Shaping a minibinder for a Hydrogenobaculum tRNA deaminase

A tryptophan, with its broad, flat ring, sits on a strand of our target, tRNA(adenine(34)) deaminase from an unclassified Hydrogenobaculum. Beside it runs a helix carrying lysines and glutamates, and our helical, 94-residue minibinder is modelled lying across both. Every structure and binding outcome here comes from computation, not from measurement.

Here is the target: MQIEYIEQKLLELCKEAIAQDRIPVSAVVTKNDEIVSWAFNGIKSIEHAEIIALEKAMNVLNAKRLDGCNIYVSLEPCPMCTYAISLARIEKVYFFSLDDKKGAILSNANIIDHFELKLKWEYKKNSDFENMLKGYFKNKRRLTVLK

And here is the starting binder: MTEEEKKELKEALRELEKSPVFKKFAENPDNGVKFANFAFELNSILQEVLGPEEAAAYTILSYEEQLEFGKKFAKLEGDDQIKLIEEVIEKYNQ

In each round, substitutions go into the parent, the best binder up to that point.

We begin with A36P, N43T and E53G. In the binder's third helix, A36 rests on target V36 and V60, and N43 hydrogen-bonds to target E16. In the fourth, the backbone of E53 bonds to target Q20. Against the target, this form is predicted to perform worse than the parent, so we set it aside. Positions 36 and 53 keep their contacts, but the threonine only grazes target E16 and W38. That lost bond may matter, as may helix strain from proline and glycine.

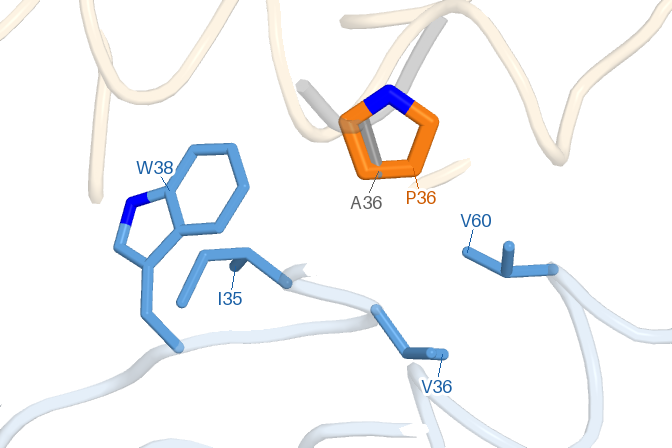
A36P near target I35, V36, W38 and V60, with the old side chain gray, the new one orange and target residues blue. Dashes in these pictures mark polar contacts in a single prediction; some don't hold up in repeat predictions, and the text doesn't count them.

Next comes P52S, in the fourth helix, where the proline lies against target K15, E16 and A19. The variant engages the target less strongly than the parent in the model, and is dropped. Serine loses A19, and binder T59 and L61 lose their backbone bonds to target K56. Perhaps a small polar group suits this spot less than a nonpolar one.

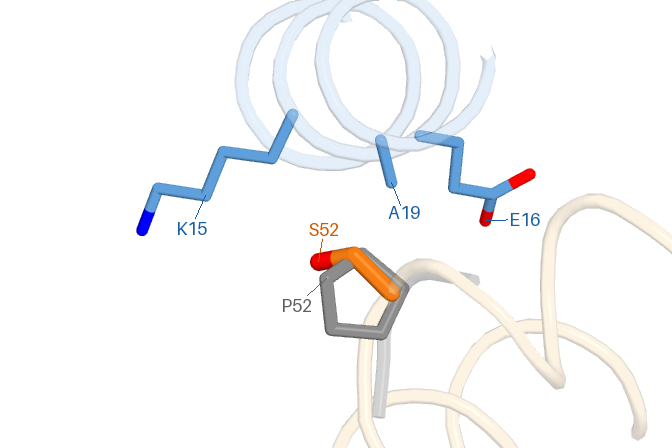
P52S beside target K15, E16 and A19.

Now take Q47F, in the third helix. The glutamine leans on target E12 and hydrogen-bonds to its backbone and to target E16. It would seem that Q47F leaves predicted affinity higher, and this becomes the parent. The ring gives up those bonds and lies across E12, K15 and E16. Charged side chains have hydrocarbon stems, and covering them is probably worth more than exposed bonds that water can replace.

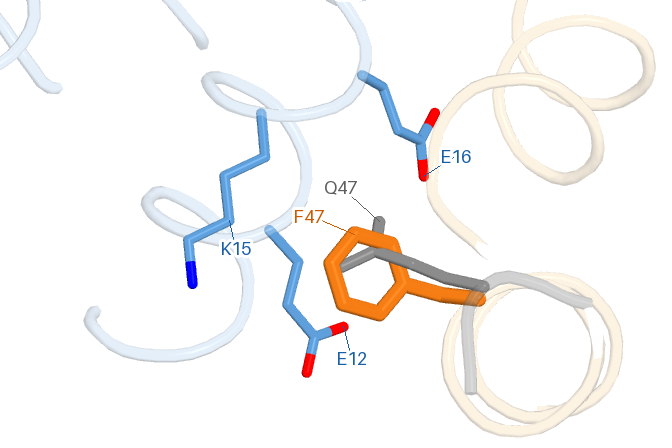
Q47F with target E12, K15 and E16.

A39F and Q66T come together. Binder A39 sits against target W38, while Q66, in the fifth helix, just brushes target W38 and K56. Once they are introduced, the binder is predicted to be weaker, and the parent stays. The phenylalanine still meets W38, the threonine makes no lasting contact, and binder L61 loses its bond to K56. A bulky ring may nudge the helices apart, though either substitution could be responsible.

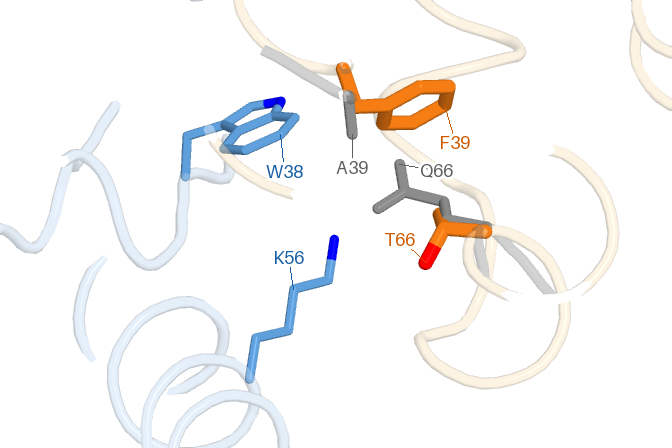
A39F and Q66T with target W38 and K56.

We turn to E53N, where the parent's glutamate only skims target A19 and Q20. Against the target, the E53N form is modelled as on a par with the parent, which we keep. The asparagine hydrogen-bonds to Q20, as does binder Y92, yet the new bonds bring no clear gain, possibly because water serves Q20 just as well.

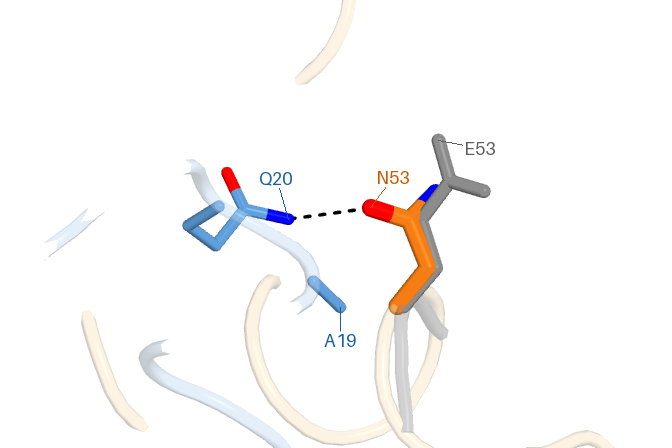
E53N near target A19 and Q20.

Consider F47H with E48L. Binder F47 covers target E12, K15 and E16, and its neighbor E48 has no stable contact. This variant is predicted to engage the target less strongly than the parent, and we leave it behind. Histidine touches E12 and bonds to E16 but misses K15, while the leucine finds no partner. The smaller, more polar ring is the likelier cause, although it is not tested alone.

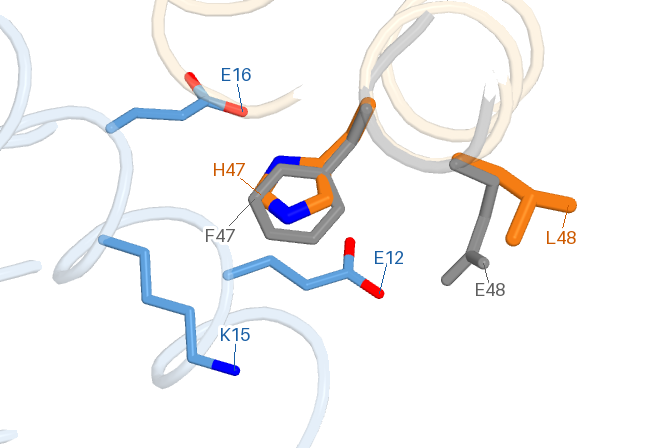
F47H and E48L with target E12, K15 and E16.

F40Y and S44D both fall in the third helix. Binder F40 nestles among target Y5, K9, I35 and W38, and S44 hydrogen-bonds to target K9. It would seem that the pair leaves computed affinity higher, so we carry both forward. Tyrosine keeps K9, I35 and W38, and the aspartate lands near target E12, a like charge. Neither obviously explains the gain. It may come from elsewhere, since binder F35 now reaches target V60 and binder N43 bonds to W38.

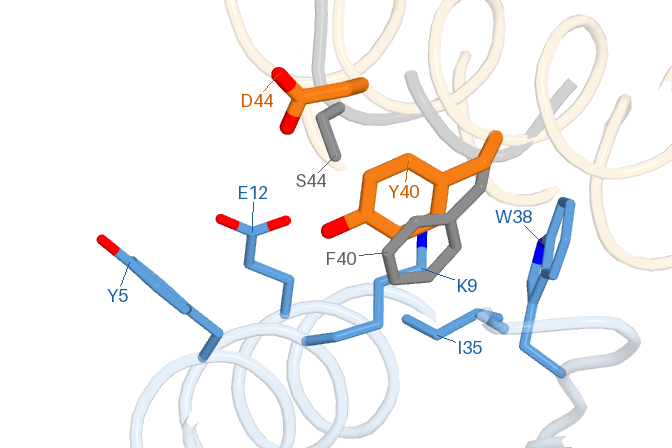
F40Y and S44D among target Y5, K9, E12, I35 and W38.

Then we have Y40F, N43R and Y92H. Binder Y40 lies on target K9, I35 and W38, N43 bonds to that same tryptophan, and Y92, in the sixth helix, grazes target Q20. Once these are introduced, the design becomes a tighter binder by prediction, and takes over as parent. The restored phenylalanine keeps the same partners, and the histidine has no lasting contact. The arginine lies on W38 and forms salt bridges with target E12 and E16, despite the nearby positive K9. Binder D44 now pairs with K9, and binder T59 settles on W38. This matching of charges is a plausible reason, but the credit belongs to the set.

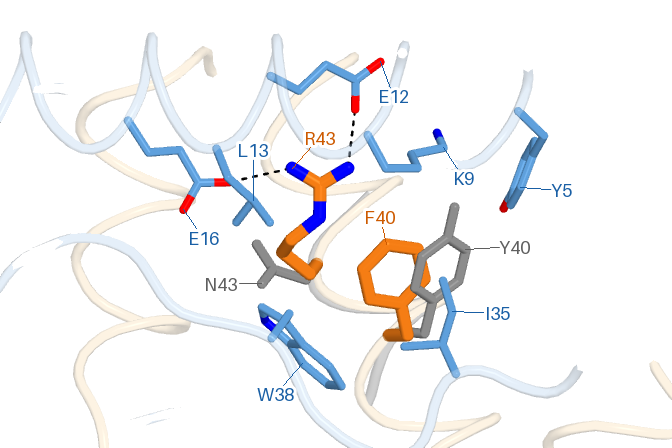
Y40F and N43R with target K9, E12, E16, I35 and W38.

Next are A55Y and L61Q. Binder A55, in the fourth helix, touches target E16, and L61, in the following loop, bonds through its backbone to target K56. Against the target, this form is predicted to perform far worse than the parent, and is discarded. The model cannot place it reliably, so we have no new contacts to read. Tyrosine may be too large, or glutamine may unsettle the loop.

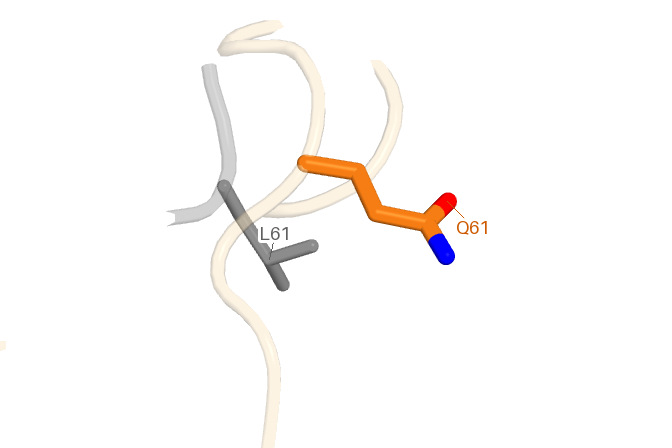
L61Q, with no target residue close enough to be drawn.

A36L enlarges the binder alanine that rests on target V36. In the model, the variant engages the target far less strongly than the parent, which stands. Leucine reaches target V36, W38 and V60, but binder F35 loses its hold on V60. Touching more is not the same as fitting better, and there is probably room here only for something small.

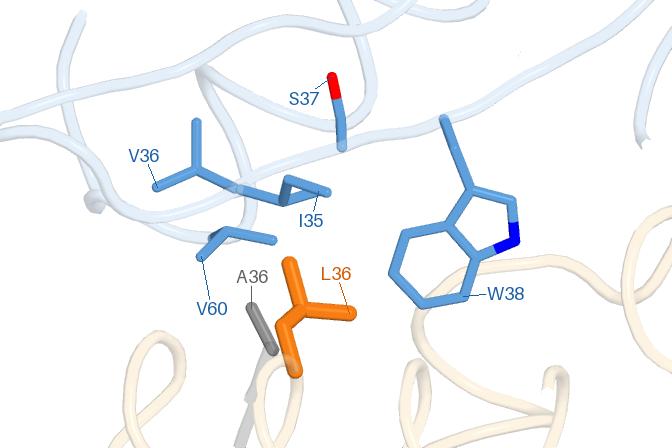
A36L beside target I35, V36, S37, W38 and V60.

Now come A56R, L61W and Y63S. Binder A56 is tucked against target E16, Q20 and F40, L61 bonds to target K56, and Y63, in the fifth helix, lies on target N59 and V60. It would seem that these leave predicted affinity far lower, and none is retained. No trustworthy arrangement of the complex emerges. Crowding at 56, a disturbed loop and the missing tyrosine ring are all possible causes.

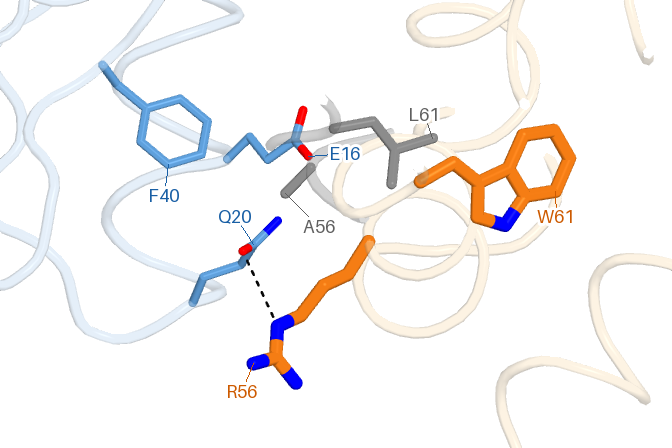
A56R and L61W with target E16, Q20 and F40.

P52A and I60T sit along the fourth helix, where binder P52 meets target K15 and E16, and I60 meets target F40. Once they are introduced, the binder is predicted to be neither tighter nor weaker, so the parent is unchanged. Both new residues keep those contacts. Alanine is small and nonpolar, and threonine is branched like isoleucine, which may be enough.

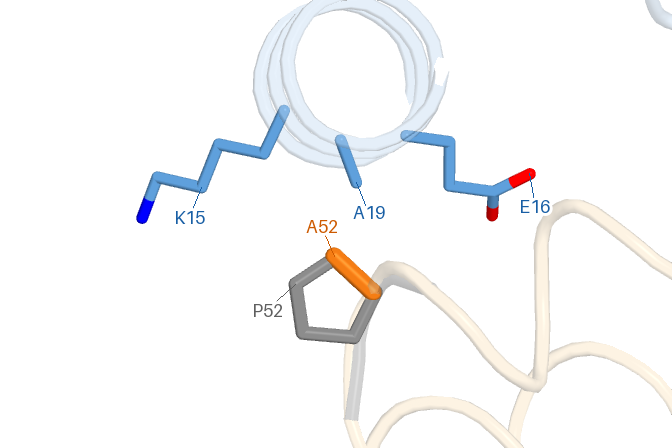
P52A near target K15, E16 and A19.

Take F35P, in the third helix, where the binder's ring leans on target V60. Against the target, the F35P form is computed to perform far worse than the parent, and goes no further. Proline makes no lasting contact, though binder A36 now touches V60. Losing the ring probably costs nonpolar packing, and proline, lacking a backbone amide hydrogen, may also distort the helix.

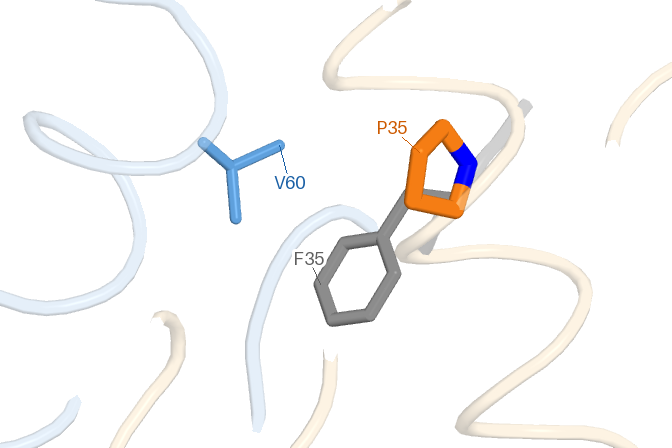
F35P and target V60.

R43S comes with P52S. Binder R43 bridges target E12 and E16 and lies on target W38, while P52 touches target K15 and E16. This variant is predicted to engage the target far less strongly than the parent, so we keep the parent. Serine 52 holds its contacts, but serine 43 scarcely reaches E16 or W38, and binder T59 slips off W38. P52S alone cost less on an earlier parent, which suggests that losing the arginine adds to the damage.

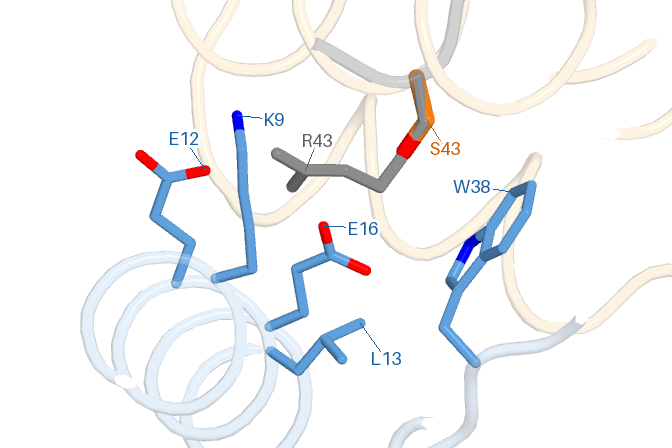
R43S with target K9, E12, L13, E16 and W38.

With Q66K we alter the binder glutamine that lightly brushes target W38 and K56. It would seem that Q66K leaves modelled affinity lower, and it is not adopted. The lysine lies against W38 but brings its positive charge close to K56, and binder F35 loses target V60. Repulsion plausibly outweighs the added packing.

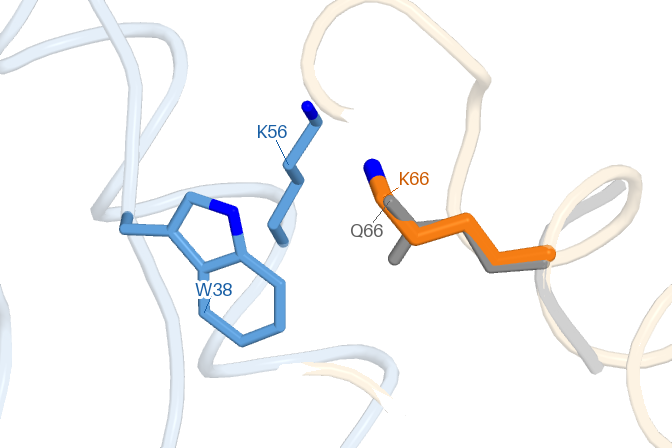
Q66K beside target W38 and K56.

I60V trims the binder isoleucine that rests on target F40. Once I60V is introduced, the binder is expected to be neither tighter nor weaker, and the parent remains. Valine still reaches F40, as threonine did, so a shorter branched side chain appears sufficient.

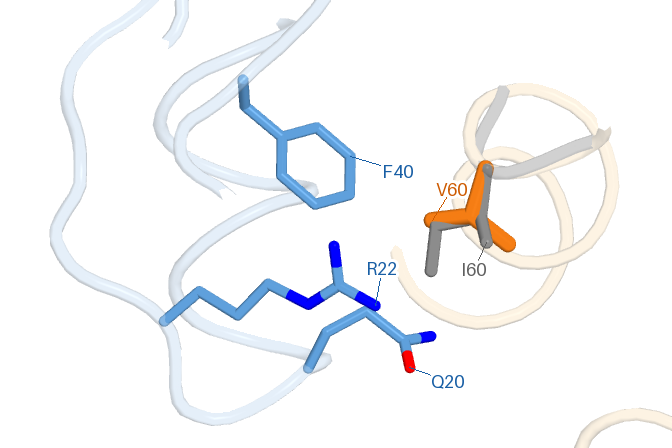
I60V near target Q20, R22 and F40.

Now A56V is paired with I60A. Binder A56 fits against target E16, Q20 and F40, and I60 touches that same phenylalanine. Against the target, this form is predicted to perform far worse than the parent, and we drop it. Valine keeps the partners of position 56, but alanine 60 falls short of target F40. Binder F35, A55 and T59 also lose their packing on target V60, E16 and W38, respectively. The valine may prop the interface open, the alanine may leave a gap, or both.

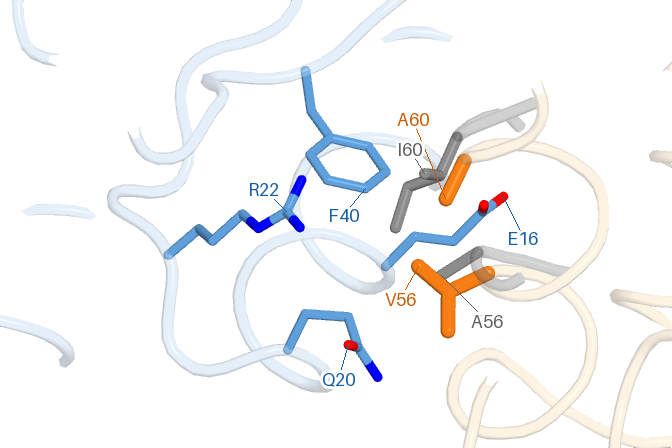
A56V and I60A with target E16, Q20, R22 and F40.

F47I replaces the binder ring lying over target E12, K15 and E16. The variant engages the target far less strongly than the parent in the model, and is not kept. Isoleucine reaches only E16, while binder A55 comes off E16 and binder T59 off target W38. Being hydrophobic is apparently not enough; the position seems to need the breadth of phenylalanine.

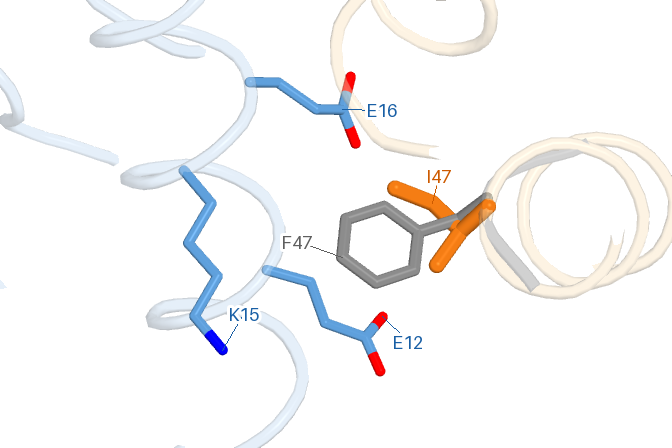
F47I with target E12, K15 and E16.

The best design overall is therefore the parent from round eight, which differs from the start by N43R, S44D, Q47F and Y92H. It is predicted to bind far better than the starting design, and its interface is modelled with confidence.

Its sequence is: MTEEEKKELKEALRELEKSPVFKKFAENPDNGVKFANFAFELRDILFEVLGPEEAAAYTILSYEEQLEFGKKFAKLEGDDQIKLIEEVIEKHNQ

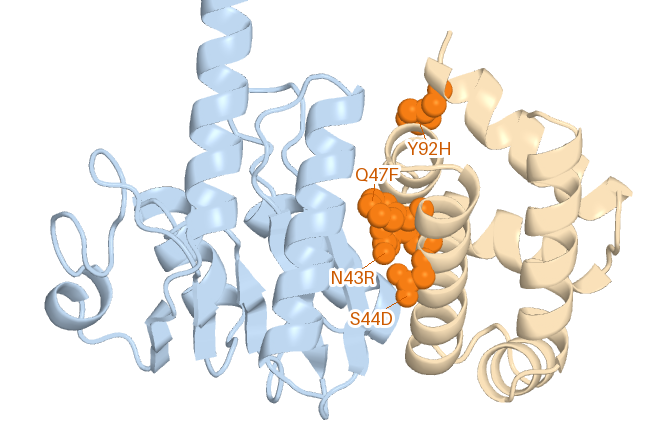
The whole final complex, with the target pale blue, the binder pale orange and the side chains that differ from the start as orange spheres.

So what does this target want? Along its charged helix, the predictions favor a broad nonpolar ring at binder position 47, spanning target E12, K15 and E16. They also favor arginine at binder 43, reaching target E12, E16 and W38, alongside aspartate at binder 44 facing target K9, although neither is tested alone.

Around that, the favored design keeps an aromatic residue at binder 40 against target I35 and W38, and binder F35 and Y63 against target V60. Binder T59 bonds to target E16 and W38 and, with the backbone of binder L61, holds target K56. Binder 60 appears to need only a branched side chain that reaches target F40, and binder 52 seems content with proline or alanine.

The predictions favor keeping alanine at binder 36 and, less certainly because those substitutions come in groups, at 39, 55 and 56. They argue against prolines in the third helix, serine at binder 52, and a positive charge at binder 66 beside target K56.